User: Which surface of the target does this nanobody cover? The target is a putative bacterial pre-16S rRNA nuclease, or one domain of it: MGRILGIDYGEKRVGIAITNPLNIPMPLETVSSDRIMHRIEELLNEYEIDLIVVGNPMEGKRREMVERFIEKLKSNVKVKVVEWDESFTSRRAEEVMRKMKKKPSKDRGAVDRIAASIILEEYLSSN

The starting nanobody, numbered sequentially along its chain, is: QVQLVESGGGSVQAGGSLRLSCAASGVDDMGVIQGWFRQAPGKQREFVAAINVVFLRPYYADSVKGRFTITRDNAKNTMYLQMDSLKPEDTAVYYCNAEGWGGPGRIESYWGQGTQVTVSS

In silico complex, binder last:
Amino acid sequence: MGRILGIDYGEKRVGIAITNPLNIPMPLETVSSDRIMHRIEELLNEYEIDLIVVGNPMEGKRREMVERFIEKLKSNVKVKVVEWDESFTSRRAEEVMRKMKKKPSKDRGAVDRIAASIILEEYLSSN
Amino acid sequence: QVQLVESGGGSVQAGGSLRLSCAASGVDDMGVIQGWFRQAPGKQREFVAAINVVFLRPYYADSVKGRFTITRDNAKNTMYLQMDSLKPEDTAVYYCNAEGWGGPGRIESYWGQGTQVTVSS
């Protein structure tokens, strides 16, 4: 089984997580939103990826933005793309950073990539 | 600098118990996933158990599920593997492992030197 990408899509920044060979999620990187499509293409060439999981908020303007991203992604990649409800992911990511003695305000990229790993964790624990 | 030190290995009769410890230093950012692998003579290293220290979720290989328990003492940066109902097939060198974020696009992986577990019939 190949790897799974997790995506926490935001207006300015996108958090990326990837599963290790044991299917356990790990934070990978944070990129600017205008670079995400190119970066995903690079990752698809670098890793054997079977699935992309994109966090999708329940409501609001952010949901519309994420849905447009998902449609663009599905049109441009051959791998399966699925959505996952991320209603509380950012708060959990901040709690994670505090437990690791990291300050979220000093490394906003860490919040994004940890949020992506939480999306994967929840997806995998439910599927 | 990341260092992982295993202890608690030894010899035990089948049906017995052992508790392995892995003390970690330098792993604050790097120890998102910690776990144990084992390698028996003439076999490939295989996964035993892992814990995501962030989500507190344990993972187990099927061969040890229900017999082994992984835990972590976050205050001591120490991970434990309680091994119960041991079988001769559990005989191996057990390695502590830590995986974590190593920078943009990088995952870092660290290994201990191993501790021998021998289970006699």
């Amino acid at each position: 089984m190949g790897r799974i990408l997790g995506i926490d899509y935001g207006e300015k920044r996108v958090g990326i997580a990837i599963t290790n060979p044991l299917n356990i999620p790990m934070p990978l990187e944070t990129v600017s939103s205008d670079r995400i499509m190119h970066r995903i293409e690079e990752l698809l060439n670098e890793y054997e990826i079977d699935l992309i999981v994109v966090g999708n908020p329940m409501e609001g303007k952010r949901r519309e933005m994420v849905e447009r991203f998902i449609e663009k992604l599905k049109s441009n990649v051959k791998v399966k793309v699925v959505e996952w409800d991320e209603s509380f992911t950012s708060r959990r990511a901040e709690e994670v950073m505090r437990k690791m003695k990291k300050k979220p305000s000093k490394d906003r990229g860490a919040v994004d990539r940890i949020a992506a790993s939480i999306i994967l964790e929840e997806y995998l624990s439910s599927n | 600098q990341v260092q992982l030190v295993e202890s608690g290995g030894g010899s035990v009769q089948a049906g017995g118990s052992l508790r392995l410890s892995c003390a970690a230093s330098g792993v604050d950012d790097m120890g998102v996933i910690q776990g144990w692998f084992r390698q028996a003579p003439g076999k490939q290293r295989e996964f035993v158990a892992a814990i995501n220290v962030v989500f507190l979720r344990p993972y187990y290989a099927d061969s040890v599920k229900g017999r082994f328990t992984i835990t972590r003492d976050n205050a001591k940066n120490t991970m434990y593997l309680q091994m119960d109902s041991l079988k001769p097939e559990d005989t191996a060198v057990y390695y502590c492992n830590a995986e974590g974020w190593g920078g943009p696009g990088r995952i870092e992986s660290y290994w201990g030197q191993g501790t021998q577990v021998t289970v006699s019939s």

Advisor: It covers the target's largely hydrophobic stretch from Ile24 to Leu28 and neighbouring helices bearing Val96, Ile118 and Glu121. All structures and outcomes here are computed, not measured. Each mutant is compared with the incumbent, the best binder so far.

User: The binder's CDR1 Ile33 rests on target Ile24 and Met26, while CDR3 Glu99 touches Met26 and hydrogen-bonds to target Asn20. Do p.Ile33Val and p.Glu99Arg make it less effective?

Advisor: Yes, predicted binding is weaker. Val33 keeps its partners, but Arg99 retains only Met26, and binder Asp29 loses its salt bridge. The missing polar contacts may be responsible.

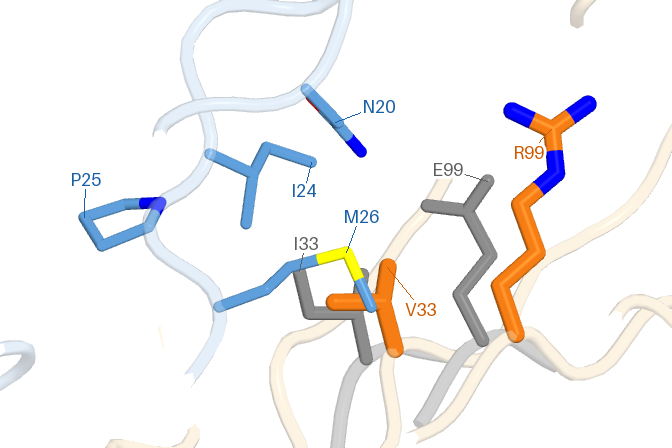
Changes p.Ile33Val and p.Glu99Arg near target Asn20, Ile24 and Met26, with old side chains gray, new ones orange and target residues blue. These views use one predicted model apiece and draw its polar contacts as dashes; the discussion ignores those that don't recur across predictions.

User: In CDR2, Arg57 salt-bridges target Glu121 and Tyr59 lies on target Ile24; CDR3 Gly100 grazes target Met26. Should p.Arg57Lys, p.Tyr59Pro and p.Gly100Ala count as a gain?

Advisor: No, modelled binding is about neutral, so the incumbent stays. Lys57 and Pro59 make no lasting contact, and Ala100 still grazes Met26. Binder Val53 reaches target Val96 and Met100, perhaps compensating.

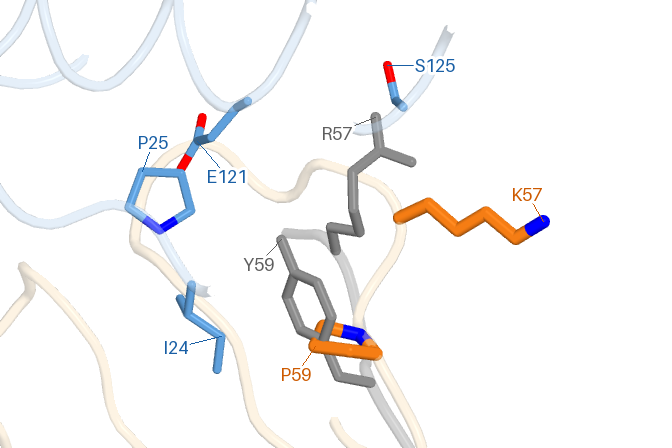
Changes p.Arg57Lys and p.Tyr59Pro near target Ile24 and Glu121.

User: CDR1 Asp29 forms a salt bridge with target Lys102. Does p.Asp29Asn cost anything?

Advisor: No, it gains predicted binding and becomes the incumbent. Neutral Asn29 gives up the bridge and just brushes target Met100, so the contacts leave the gain unexplained.

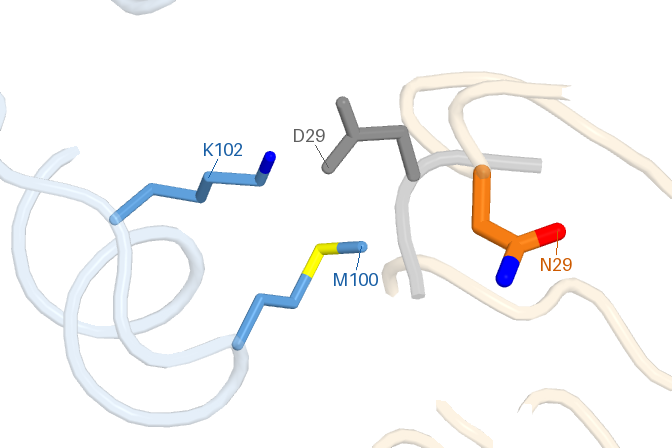
Change p.Asp29Asn near target Met100 and Lys102.

User: CDR3 Gly105 hydrogen-bonds through its backbone to target Glu29 and the backbone of target Leu28. Does p.Gly105Pro, with p.Glu99Asp at the Asn20 contact, weaken the binder?

Advisor: Yes, greatly, in the prediction. Both positions lose their hydrogen bonds. Proline has no backbone NH to donate, and aspartate is probably too short to reach Asn20.

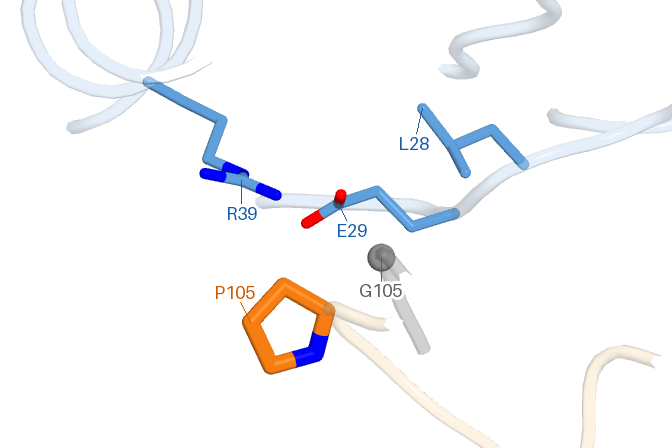
Change p.Gly105Pro near target Leu28, Glu29 and Arg39.

User: CDR2 Asn52 hydrogen-bonds to the backbone of target Pro25, and CDR3 Arg106 skims target Leu28. Is p.Asn52Phe with p.Arg106Asp a gain-of-binding mutant?

Advisor: No, computed binding falls sharply. Phe52 lies against target Ser117 and Glu121, Asp106 still skims Leu28, and the binder shifts position. A bulky ring unable to make that hydrogen bond may displace it.

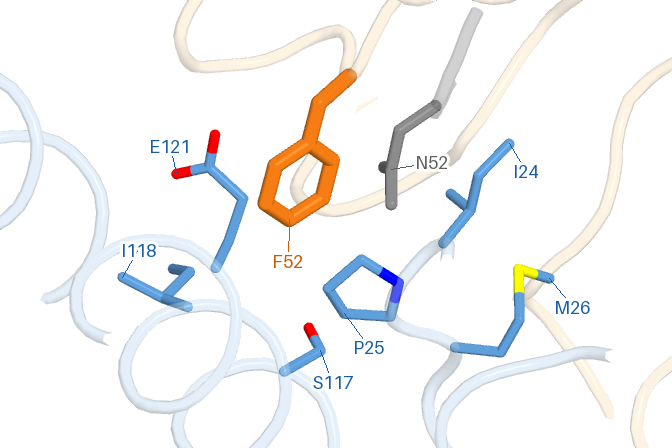
Change p.Asn52Phe near target Pro25, Ser117 and Glu121.

User: CDR3 Trp101 has no stable target contact in the incumbent. Is there a cost to p.Trp101Leu?

Advisor: No, predicted binding holds, and the incumbent remains. Leu101 settles on target Leu28, but binder Gly105 loses its backbone bond there, so gains and losses may cancel.

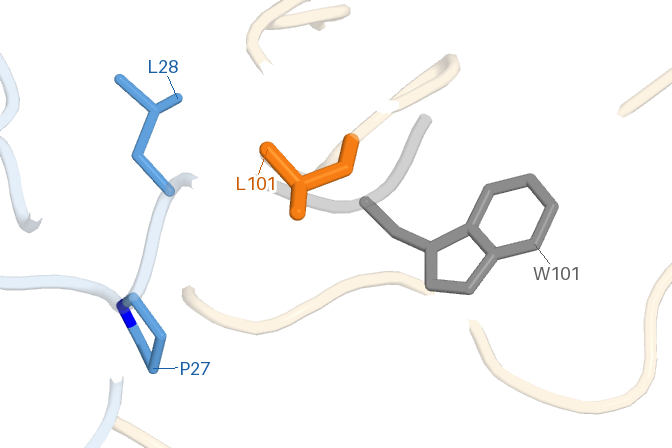
Change p.Trp101Leu near target Pro27 and Leu28.

User: CDR1 Gly31 grazes target Met26 and Pro27, and Ile33 now touches target Asn20, Ile24 and Met26. Do p.Gly31Leu and p.Ile33Val render the binder less effective?

Advisor: No, it is predicted to be more effective, and both changes carry forward. Leu31 only brushes target Met100, while Val33 keeps Ile24 and Met26. These contacts offer no clear explanation.

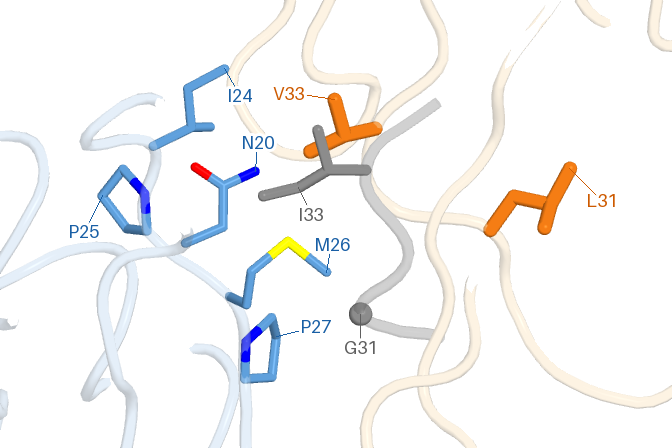
Changes p.Gly31Leu and p.Ile33Val near target Ile24, Met26 and Pro27.

User: Binder Gly105 still bonds to target Leu28 and Glu29. Is p.Gly105Pro alone a gain?

Advisor: No, the modelled loss is large. Pro105 leans on target Arg39 with neither bond, and binder Trp101 loses a hydrogen bond it now makes to the Leu28 backbone. Proline alone suffices, probably by disrupting the loop's fit along that strand.

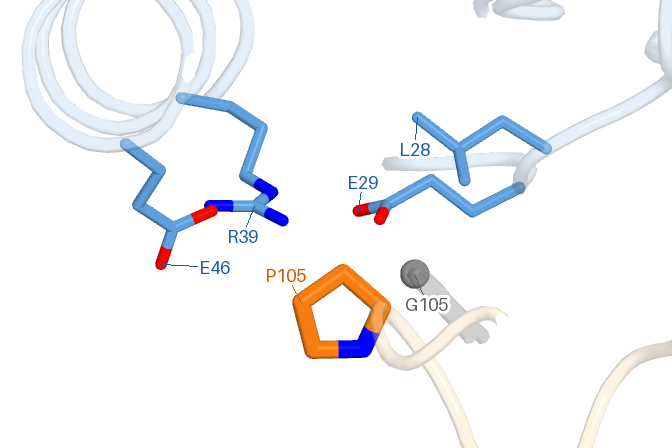
Change p.Gly105Pro near target Leu28, Glu29 and Arg39.

User: CDR1 Val32 covers target Met26 and Pro27, and CDR2 Phe55 covers target Ile118 and Glu121. Do p.Val32Ala and p.Phe55Ser, with p.Gly105Val at the Leu28 contact, cost anything?

Advisor: Yes, predicted binding drops. Ala32 loses Pro27, Ser55 hydrogen-bonds to Glu121 but leaves Ile118, and Val105 touches target Glu29 without the backbone bonds. Reduced hydrophobic cover and lost bonds could both contribute.

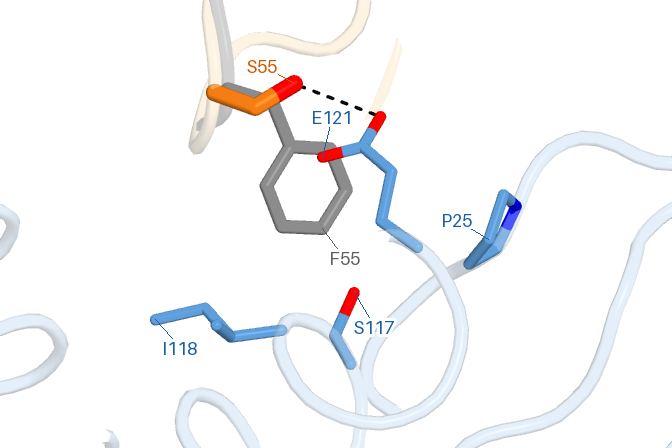
Change p.Phe55Ser near target Ile118 and Glu121.

User: Binder Phe55 sits on target Ile118 and Glu121, and Glu99 bonds to target Asn20. Do p.Phe55Leu and p.Glu99Asp weaken binding?

Advisor: Yes, it is expected to weaken. Leu55 keeps both partners, whereas Asp99 touches target Met26 and misses Asn20. That makes the shorter acid the likelier cause, though binder Ile107 also leaves target Leu28.

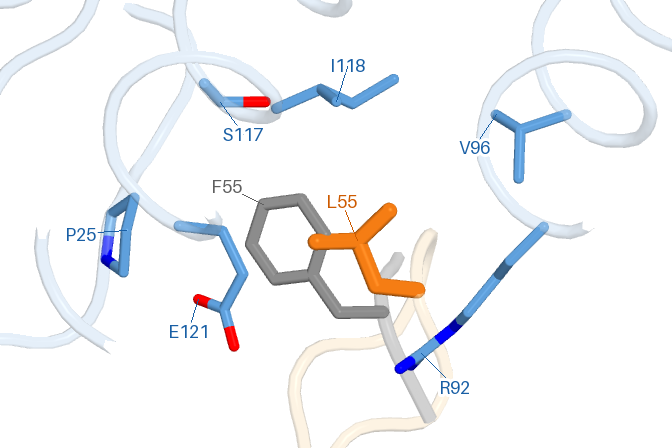
Change p.Phe55Leu near target Ile118 and Glu121.

User: Binder Leu31 brushes target Met100, CDR2 Val54 rests on target Val96, and Gly105 pairs with target Leu28. Are p.Leu31Glu, p.Val54Ile and p.Gly105Arg together a gain?

Advisor: No, they lose computed binding. Glu31 salt-bridges target Arg113, and Ile54 adds target Pro27 and Ile114. However, Arg105 forfeits the backbone bonds and approaches the like-charged target Arg39, while binder Val32 leaves target Met26 and Pro27. These drawbacks apparently outweigh the additions.

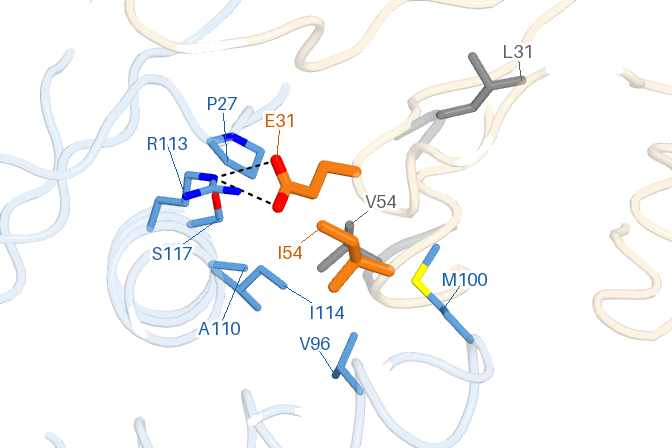
Changes p.Leu31Glu and p.Val54Ile near target Pro27, Val96, Arg113 and Ile114.

User: CDR3 Gly103 skims target Leu28. Is there a cost to p.Gly103Ser, combined with p.Phe55Ser at target Ile118 and p.Gly105Val at Leu28?

Advisor: Yes, a large predicted one. Ser55 again trades packing for a hydrogen bond to target Glu121, Ser103 makes no lasting contact, and Val105 lacks the backbone bonds. The binder shifts and its Arg57 salt bridge breaks, suggesting that both loops are unsettled.

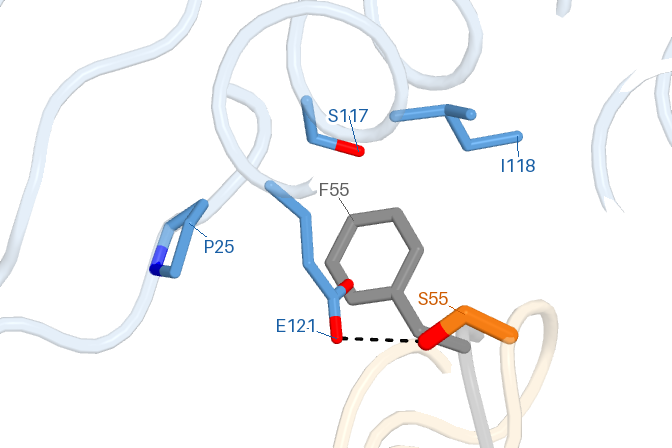
Change p.Phe55Ser near target Ser117, Ile118 and Glu121.

User: CDR3 Ile107 lies across target Met26 and Leu28, while binder Leu31 and Arg106 only graze target Met100 and Leu28, respectively. Do p.Leu31Tyr, p.Arg106Gly and p.Ile107Met make the binder less effective?

Advisor: Yes, far less, as modelled. Tyr31 reaches target Pro27, Met100 and Ile114, but Gly106 loses contact and Met107 keeps only Met26. Binder Val32 also leaves Met26 and Pro27, so poorer coverage of this hydrophobic stretch is a plausible cause.

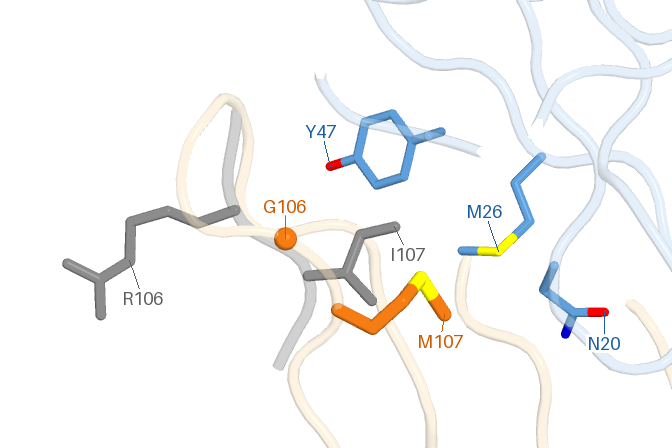
Changes p.Arg106Gly and p.Ile107Met near target Asn20, Met26 and Tyr47, with the old binder overlaid on the new pose.

User: Binder Val32 covers target Met26 and Pro27, Phe55 covers target Ile118 and Glu121, and Gly100 grazes Met26. Should p.Val32Leu, p.Phe55Leu and p.Gly100Ile be considered a gain?

Advisor: Yes, a large predicted gain, making this the incumbent. Both leucines keep their partners, and binder Val54 reaches target Ile114. Ile100 has no stable contact, and binder Gly105 keeps only its Leu28 bond. The hydrophobic fit may be better, but no single change can be credited.

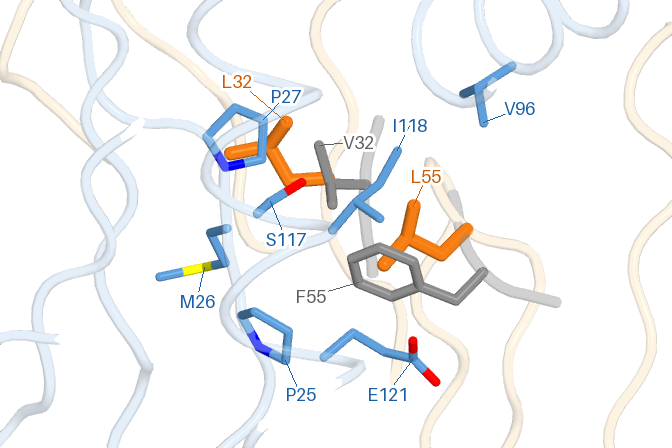
Changes p.Val32Leu and p.Phe55Leu near target Met26, Pro27, Ile118 and Glu121.

User: Binder Gly103 skims target Leu28, and Gly105 bonds to its backbone. Do p.Gly103Val and p.Gly105Lys cost anything?

Advisor: Yes, predicted binding declines. Val103 makes no lasting contact, and Lys105 swaps the backbone bond for a salt bridge with target Glu29. The charge pair seemingly cannot replace glycine's close fit.

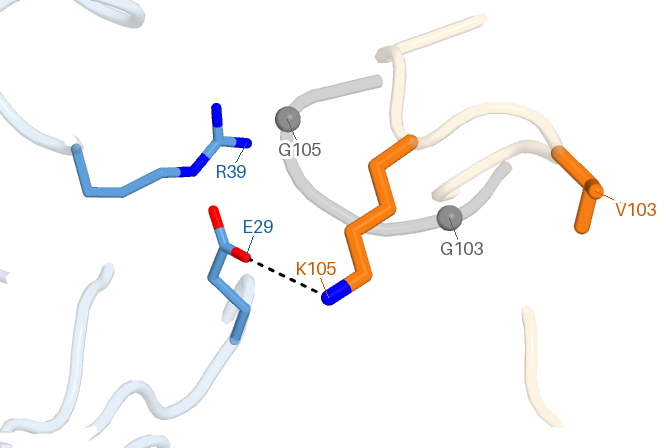
Changes p.Gly103Val and p.Gly105Lys near target Glu29 and Arg39, with the old binder overlaid on the new pose.

User: Which design comes out best?

Advisor: The one carrying p.Asp29Asn, p.Gly31Leu, p.Val32Leu, p.Ile33Val, p.Phe55Leu and p.Gly100Ile, predicted to bind far better than the start: QVQLVESGGGSVQAGGSLRLSCAASGVDNMLLVQGWFRQAPGKQREFVAAINVVLLRPYYADSVKGRFTITRDNAKNTMYLQMDSLKPEDTAVYYCNAEIWGGPGRIESYWGQGTQVTVSS

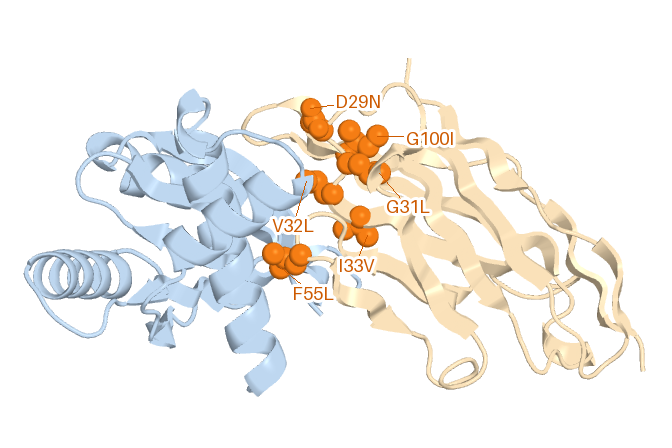
The final complex, with the target pale blue, the binder pale orange and side chains that differ from the start as orange spheres.

User: What does this target want from a binder?

Advisor: The predictions favor aliphatic side chains at binder positions 32, 33, 54 and 107, covering the target from Ile24 to Leu28, and a hydrophobic residue at 55 against target Ile118. Binder Asn52 and Gly105 hydrogen-bond to the target backbone at Pro25 and Leu28. Asparagine is preferred to aspartate at 29, while Arg57, Tyr59 and Trp101 appear more replaceable.

They disfavor replacing Gly105, especially with proline, since every such mutant loses the backbone bond and fares worse. Replacing Glu99, or placing phenylalanine at 52 or serine at 55, also looks unfavorable, though each appears only alongside other changes. A new salt bridge is not expected to make up for lost backbone pairing or hydrophobic cover.